Scientist: The binder covers a surface of helices, strands and loops, rich in arginine and lysine and dotted with aromatic rings. It belongs to an HK97 gp10 family phage protein from Sphingomonadaceae.

Target: MSILKSLKLAAAAPANPATSEHGFRTKLLRYLAEQKALAEAEIAGTAFNATRRVTRTNEAGEKVRVDAPRSVRRGWFTDANGKMFFQLRYGSKPLEFAKGMNAVEVQNLNEVPEIIGSIIEAINAGELDPQLTAAIAERKANFKPKVKKAAA

Starting minibinder, 71 residues: DEDDPEFEMFLDALRYIKGYLREYLRYEREGREREFFAQLSGKQREEMRDFVRDYKRHAKNASPEQLALLQ

In silico complex, binder last:
């Protein structure tokens, strides 16, 4: 048995933060962490005070970085039948977790942090990589250069 | 900005739709939004309407740094 068989061999590449699936995965994980924190605040009955850094000019004419408030859109909703769901959005479109299934049903708000935690674990294990790849490919196909060439 | 995850997810999606967004904004300045959407396929139109709504939400609340990234 070779020495190499005692090692955890893998195919790997460094992340390309601009366009890679690893860069997209990292952004998705940050988004989910914030959604989880939002749900936890609502369960606890506390305010969720999200901010962003902005550049402003002070009274002395100097540019300074300050925190400004921002709103965070819930990833969960209740449908017309009273059933509650969580959706993971990429742009304006929910991700399909399985073919044809773009939502996770939850019984109540208390389940939302647990469901988000499970989604985070699945992403880190690579279980959603095919779905992420498919979502990116679908958007590329849908928004190729805009043309009405067939009419010409 | 790294401290606005929702905005970062939107920017990621914007990479693939930016040409259509730029064209939409040009039509909007001319009051020709209906003409812009009439040129799209049904699938493009559905996604583009939702994307424009989200763009306006982000632009309304954006910092100057964020606005520069949306152009």
């Amino acid at each position: 048995m070779s020495i190499l068989k005692s090692l955890k061999l893998a195919a790997a590449a460094p992340a390309n933060p601009a366009t890679s699936e690893h860069g997209f995965r990292t952004k998705l994980l940050r988004y989910l962490a914030e959604q989880k924190a939002l749900a936890e605040a609502e369960i606890a009955g506390t305010a969720f005070n999200a901010t962003r850094r902005v550049t402003r000019t002070n009274e002395a004419g100097e540019k300074v970085r300050v925190d400004a408030p921002r709103s965070v859109r819930r990833g969960w909703f209740t449908d017309a039948n009273g059933k509650m769901f969580f959706q993971l959005r990429y742009g304006s479109k929910p991700l399909e977790f399985a073919k044809g299934m773009n939502a996770v049903e939850v019984q109540n708000l208390n389940e939302v942090p647990e469901i988000i935690g499970s989604i985070i674990e699945a992403i880190n294990a690579g279980e959603l990589d095919p779905q992420l790849t498919a979502a990116i490919a679908e958007r590329k196909a849908n928004f190729k250069p805009k043309v009405k060439k067939a009419a010409a | 900005d790294e401290d606005d995850p929702e905005f970062e997810m939107f920017l990621d999606a914007l990479r693939y739709i930016k040409g259509y967004l730029r064209e939409y904004l040009r039509y909007e300045r001319e009051g020709r939004e209906r003409e812009f959407f009439a040129q799209l396929s049904g699938k493009q139109r559905e996604e583009m309407r939702d994307f424009v709504r989200d763009y306006k939400r982000h632009a309304k609340n954006a910092s100057p740094e964020q606005l520069a990234l949306l152009q």

Colleague: The structures are predictions, and every outcome comes from scoring their interfaces, not from measurement. Each trial mutates the binder and is compared with the working design, the best so far.

Scientist: Binder Glu47, in helix 3, forms a salt bridge with target Arg139, hydrogen-bonds to Asn142 and touches Phe143. What does E47W do?

Colleague: It ranks about the same and is not kept. Tryptophan lies against target Lys93, Glu138, Arg139 and Phe143, so broader packing may offset the lost polar bonds.

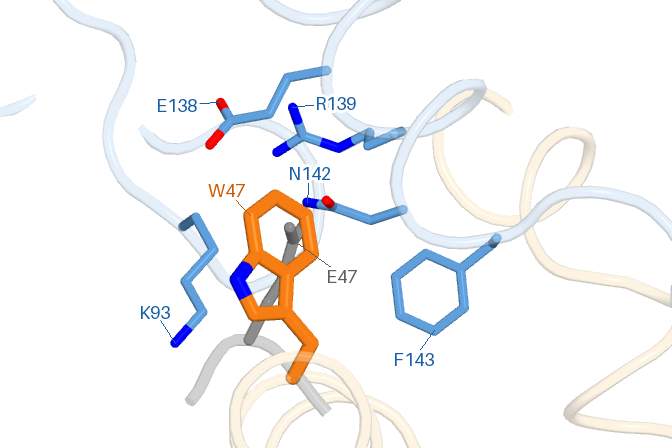
E47W near target Lys93, Glu138, Arg139 and Phe143, with the old side chain gray, the new one orange and target residues blue. Here and below, any dashes link polar atoms that lie close in one sampled model; only those that persist from model to model count as bonds in the text.

Scientist: D4W replaces a binder loop aspartate that pairs with target Arg70. How does it fare?

Colleague: It ranks worse. The ring meets target Arg52 and Arg70, but probably cannot make up for the lost salt bridge and nearby hydrogen bonds.

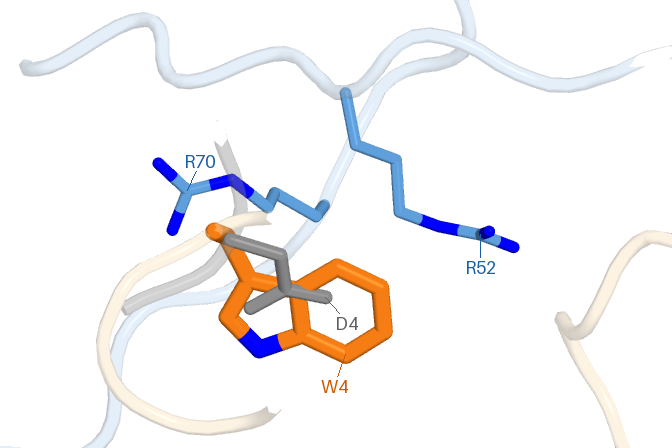
D4W beside target Arg52 and Arg70.

Scientist: And E6D? In helix 1, binder Glu6 touches target Tyr31 and hydrogen-bonds to the Arg73 backbone.

Colleague: The ranking hardly moves. The shorter acid keeps the tyrosine contact and loses the backbone bond, which seems dispensable.

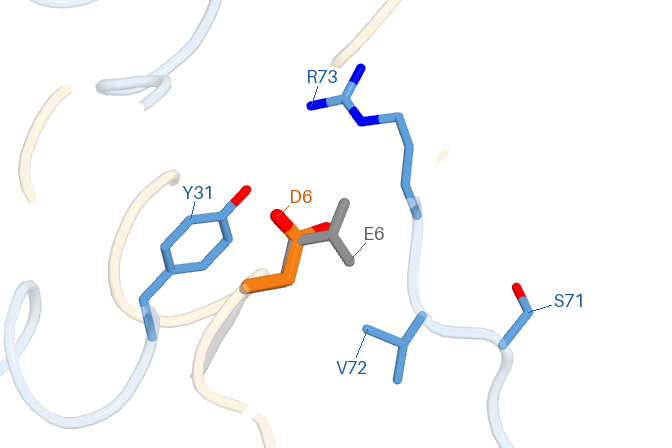
E6D with target Tyr31 and Arg73.

Scientist: Binder Leu40, in a loop, only grazes target Lys146. What about L40W?

Colleague: The modelled interface deteriorates sharply. Tryptophan merely brushes target Lys144 and Lys146, while helix 1 loses contacts with target Ala18, Tyr90 and Arg139. The bulk may shift the binder, though local contacts don't explain so large a drop.

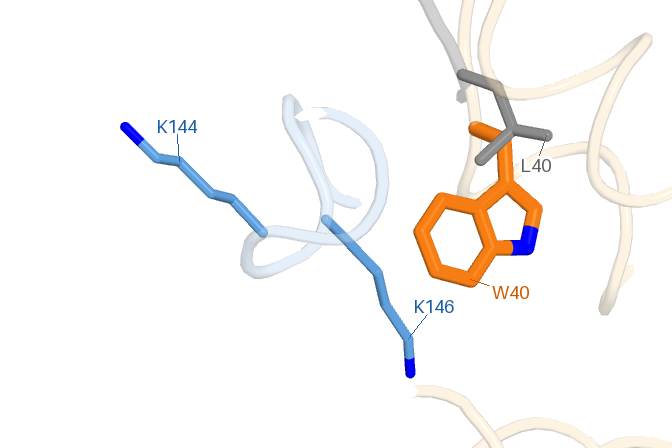
L40W near target Lys144 and Lys146.

Scientist: E2Y changes a binder loop residue that skims target Arg30. What happens?

Colleague: It scores about level. Tyrosine makes a backbone-to-backbone hydrogen bond with target Arg53, which requires no particular side chain.

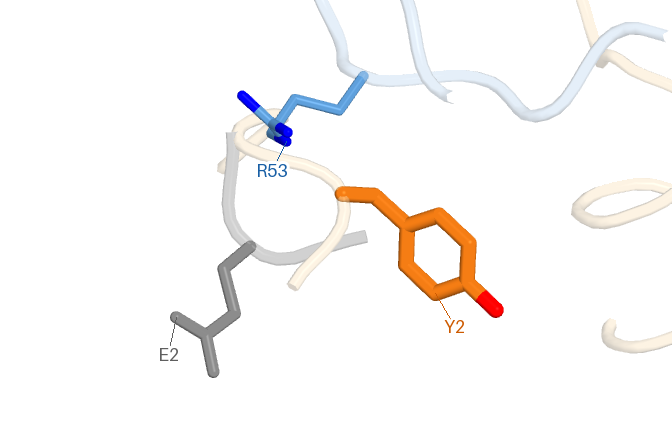
E2Y by target Arg53, with the old binder overlaid on the new pose.

Scientist: Next door, binder Asp3 rests on target Arg52, bonds to the Arg53 backbone, and bonds through its own backbone to Arg70. How does D3N compare?

Colleague: The calculation has no real preference. Asparagine preserves those contacts, suggesting the charge is unnecessary.

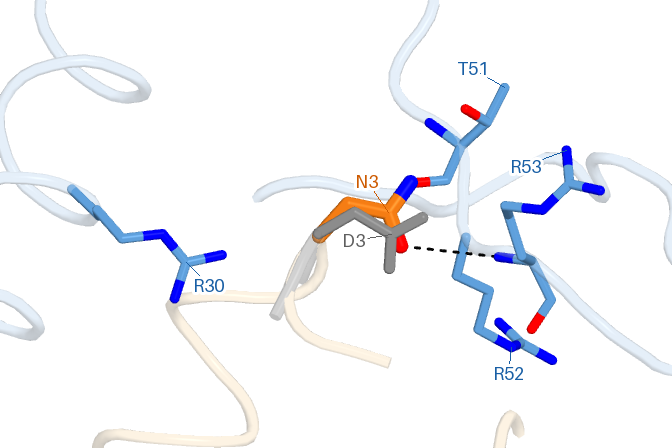
D3N beside target Arg52 and Arg53.

Scientist: Binder Pro5 starts helix 1 against target Arg30, Tyr31 and Glu34. What comes of P5K?

Colleague: It scores below the working design. Lysine has the same neighbors, but binder Glu23 loses its distant salt bridge to target Lys146. Proline's rigidity may help position the helix.

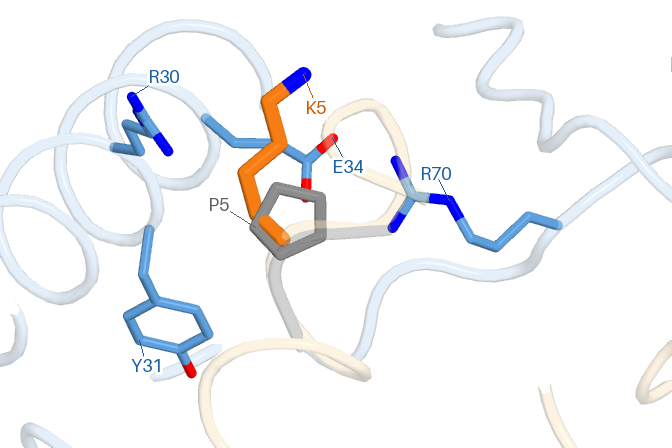
P5K against target Arg30, Tyr31 and Glu34.

Scientist: E47Q returns to the binder glutamate contacting target Arg139, Asn142 and Phe143. Where does it land?

Colleague: It ranks lower. Glutamine retains only the phenylalanine contact, apparently giving up the polar bonds without tryptophan's compensating surface.

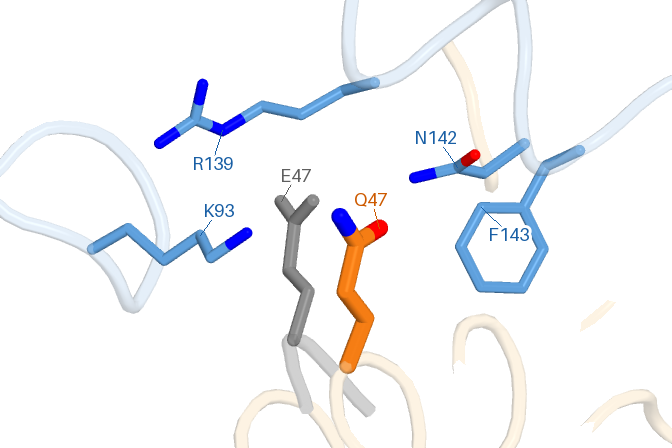
E47Q near target Arg139, Asn142 and Phe143.

Scientist: Binder Tyr16, in helix 1, leans on target Ile136, Arg139 and Lys140. What does Y16D do?

Colleague: The modelled interface improves, and this becomes the working design. Aspartate forms salt bridges with target Arg139 and Lys140, so this basic patch probably suits an acid better than a ring.

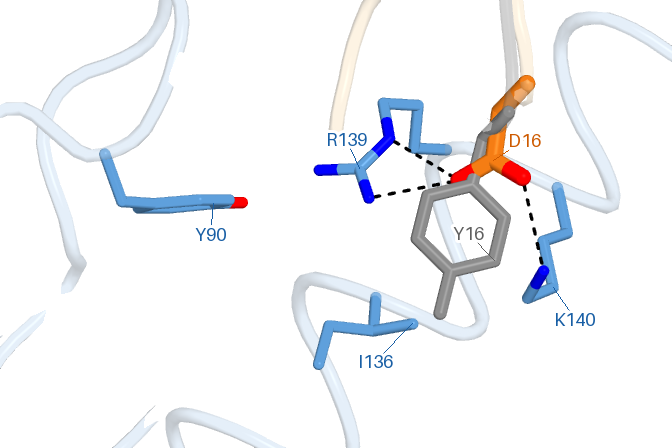
Y16D with target Ile136, Arg139 and Lys140.

Scientist: In helix 3, binder Arg57 sits near target Arg73. And R57W?

Colleague: That mutation is favored by the calculation and is carried forward. Tryptophan settles against target Ser71 and Arg73, plausibly replacing repulsion between positive charges with packing.

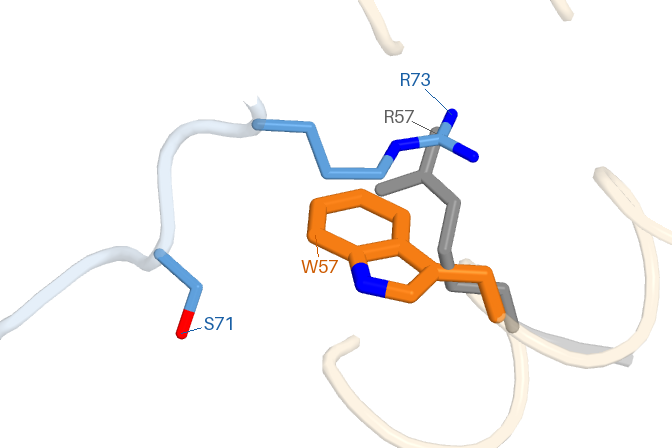
R57W beside target Ser71 and Arg73.

Scientist: What about E33P, in binder helix 2, where the glutamate has no lasting target contact?

Colleague: The rank is essentially unchanged. Proline also stays clear of the target, which may be why.

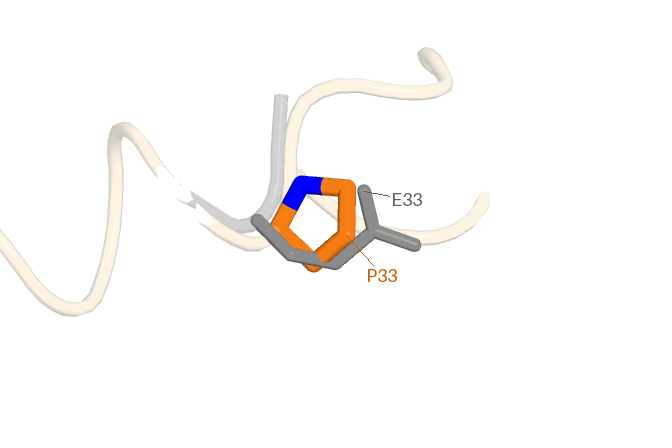
E33P, with no target residue close enough to draw.

Scientist: Binder Ile17, in helix 1, touches target Arg139 and Phe143, while binder Ala68, in helix 4, has no consistent partner. How does I17M/A68R do?

Colleague: Together they score about even with the working design. Methionine keeps the same neighbors and arginine finds none, so little seems to change.

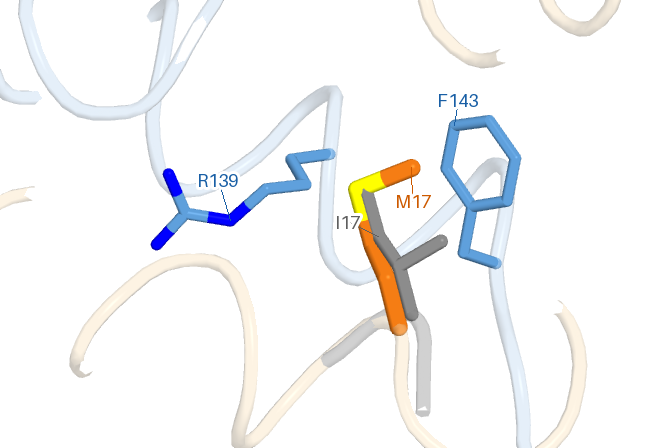
I17M near target Arg139 and Phe143.

Scientist: And I17L, replacing that same isoleucine against target Arg139 and Phe143?

Colleague: It ranks much the same. Leucine reaches both, suggesting that several hydrophobic shapes fit.

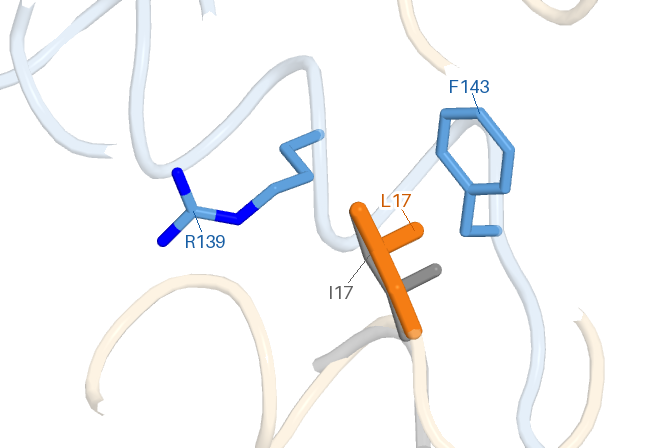
I17L near target Arg139 and Phe143.

Scientist: Binder Phe10, in helix 1, lightly brushes target Gly91 and Ser92. What follows from F10H?

Colleague: It is disfavored by the calculation. Histidine just reaches target Gly91, and salt bridges to target Arg65 and Lys140 disappear elsewhere. A more polar ring might disturb the binder's own packing.

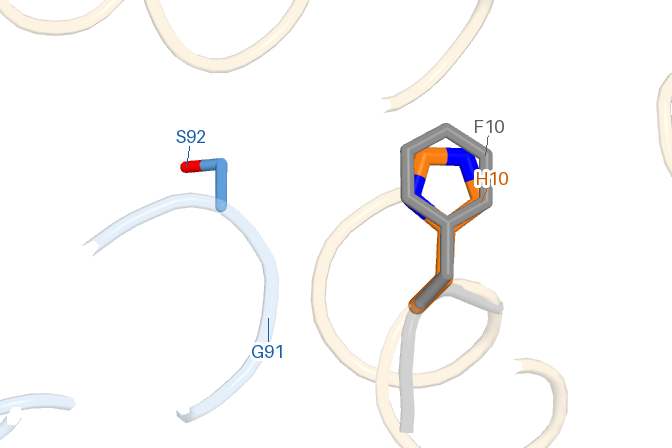
F10H by target Gly91 and Ser92.

Scientist: Binder Asp1, at the chain's tip, pairs with target Arg65, and binder Glu47 now touches only target Phe143. What about D1S/E47W?

Colleague: The pair ranks higher, and both mutations join the working design. Serine gives up the salt bridge and grazes target Arg30. Tryptophan contacts target Lys93, Arg139 and Phe143 and hydrogen-bonds to Glu138. That packing may help, but E47W alone makes little difference in the starting design, so neither mutation can take sole credit.

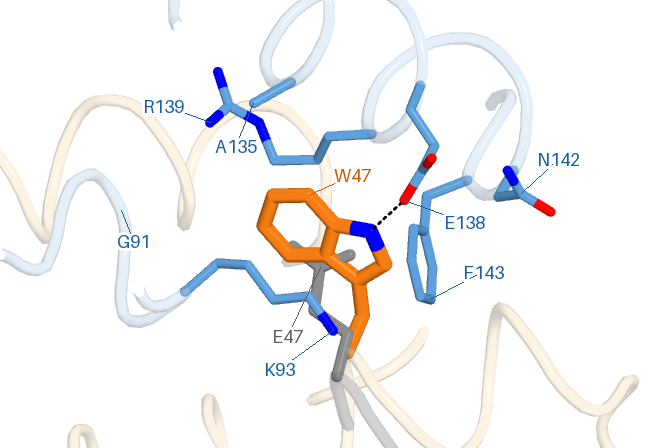
E47W among target Lys93, Glu138, Arg139 and Phe143.

Scientist: Binder Asp3 still contacts target Arg52, Arg53 and Arg70, and binder Ala13, in helix 1, meets target Gly91 and Arg139. How does D3E/A13L fare?

Colleague: The modelled interface deteriorates. Glutamate keeps only its backbone bond to target Arg70. Leucine retains alanine's partners, but binder Asp12 loses hold of target Tyr90. Either larger side chain could be responsible.

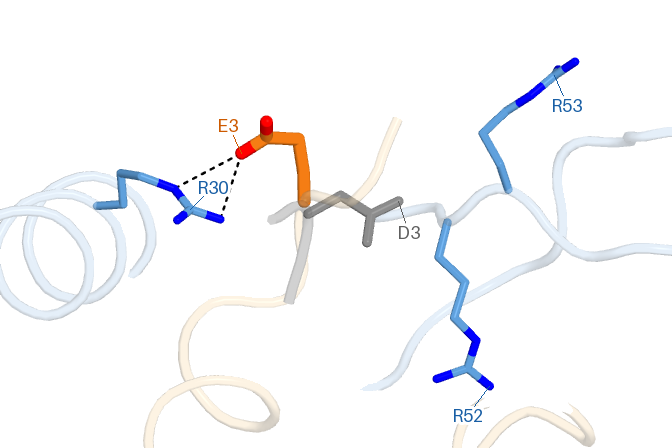
D3E near target Arg30, Arg52 and Arg53.

Scientist: And F10M, with binder Phe10 now just skimming target Ser92?

Colleague: It scores roughly level and is not kept. Methionine makes the same faint contact and, unlike histidine, may preserve hydrophobic packing within the binder.

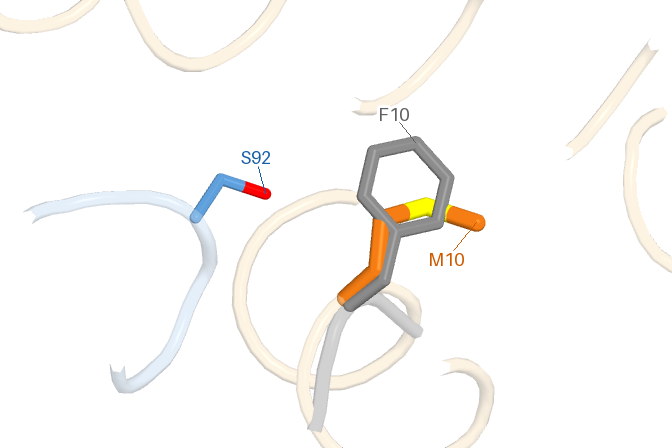
F10M by target Ser92.

Scientist: Which design is best overall?

Colleague: The one carrying D1S/Y16D/E47W/R57W. It ranks far better than the start, and its interface is predicted with confidence.

Final sequence: SEDDPEFEMFLDALRDIKGYLREYLRYEREGREREFFAQLSGKQREWMRDFVRDYKWHAKNASPEQLALLQ

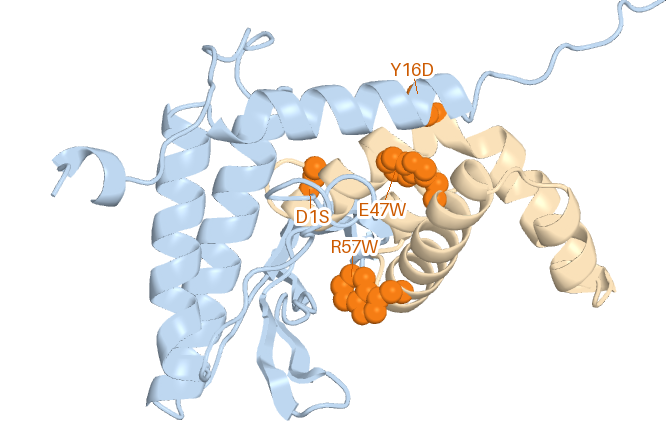
The final complex, with the target pale blue, the binder pale orange and the D1S/Y16D/E47W/R57W side chains as orange spheres.

Scientist: So what does this target want from a binder?

Colleague: The predictions favor acids facing its basic residues, notably binder Asp4 at target Arg52 and Arg70, and binder Asp16 at target Arg139 and Lys140. Beside target Arg73, they prefer tryptophan to arginine at binder position 57. Around target Phe143, binder position 17 accepts isoleucine, leucine or methionine, and binder Trp47 is favored in combination with Ser1. Binder Met9, Asp12, Tyr20 and Asp54 also carry modelled contacts, though no trial tests them.

Within the binder, the predictions also favor keeping Pro5 and a hydrophobic residue at position 10. They argue against tryptophan at 4 and especially at 40, glutamine at 47, and enlarging positions 3 and 13 together.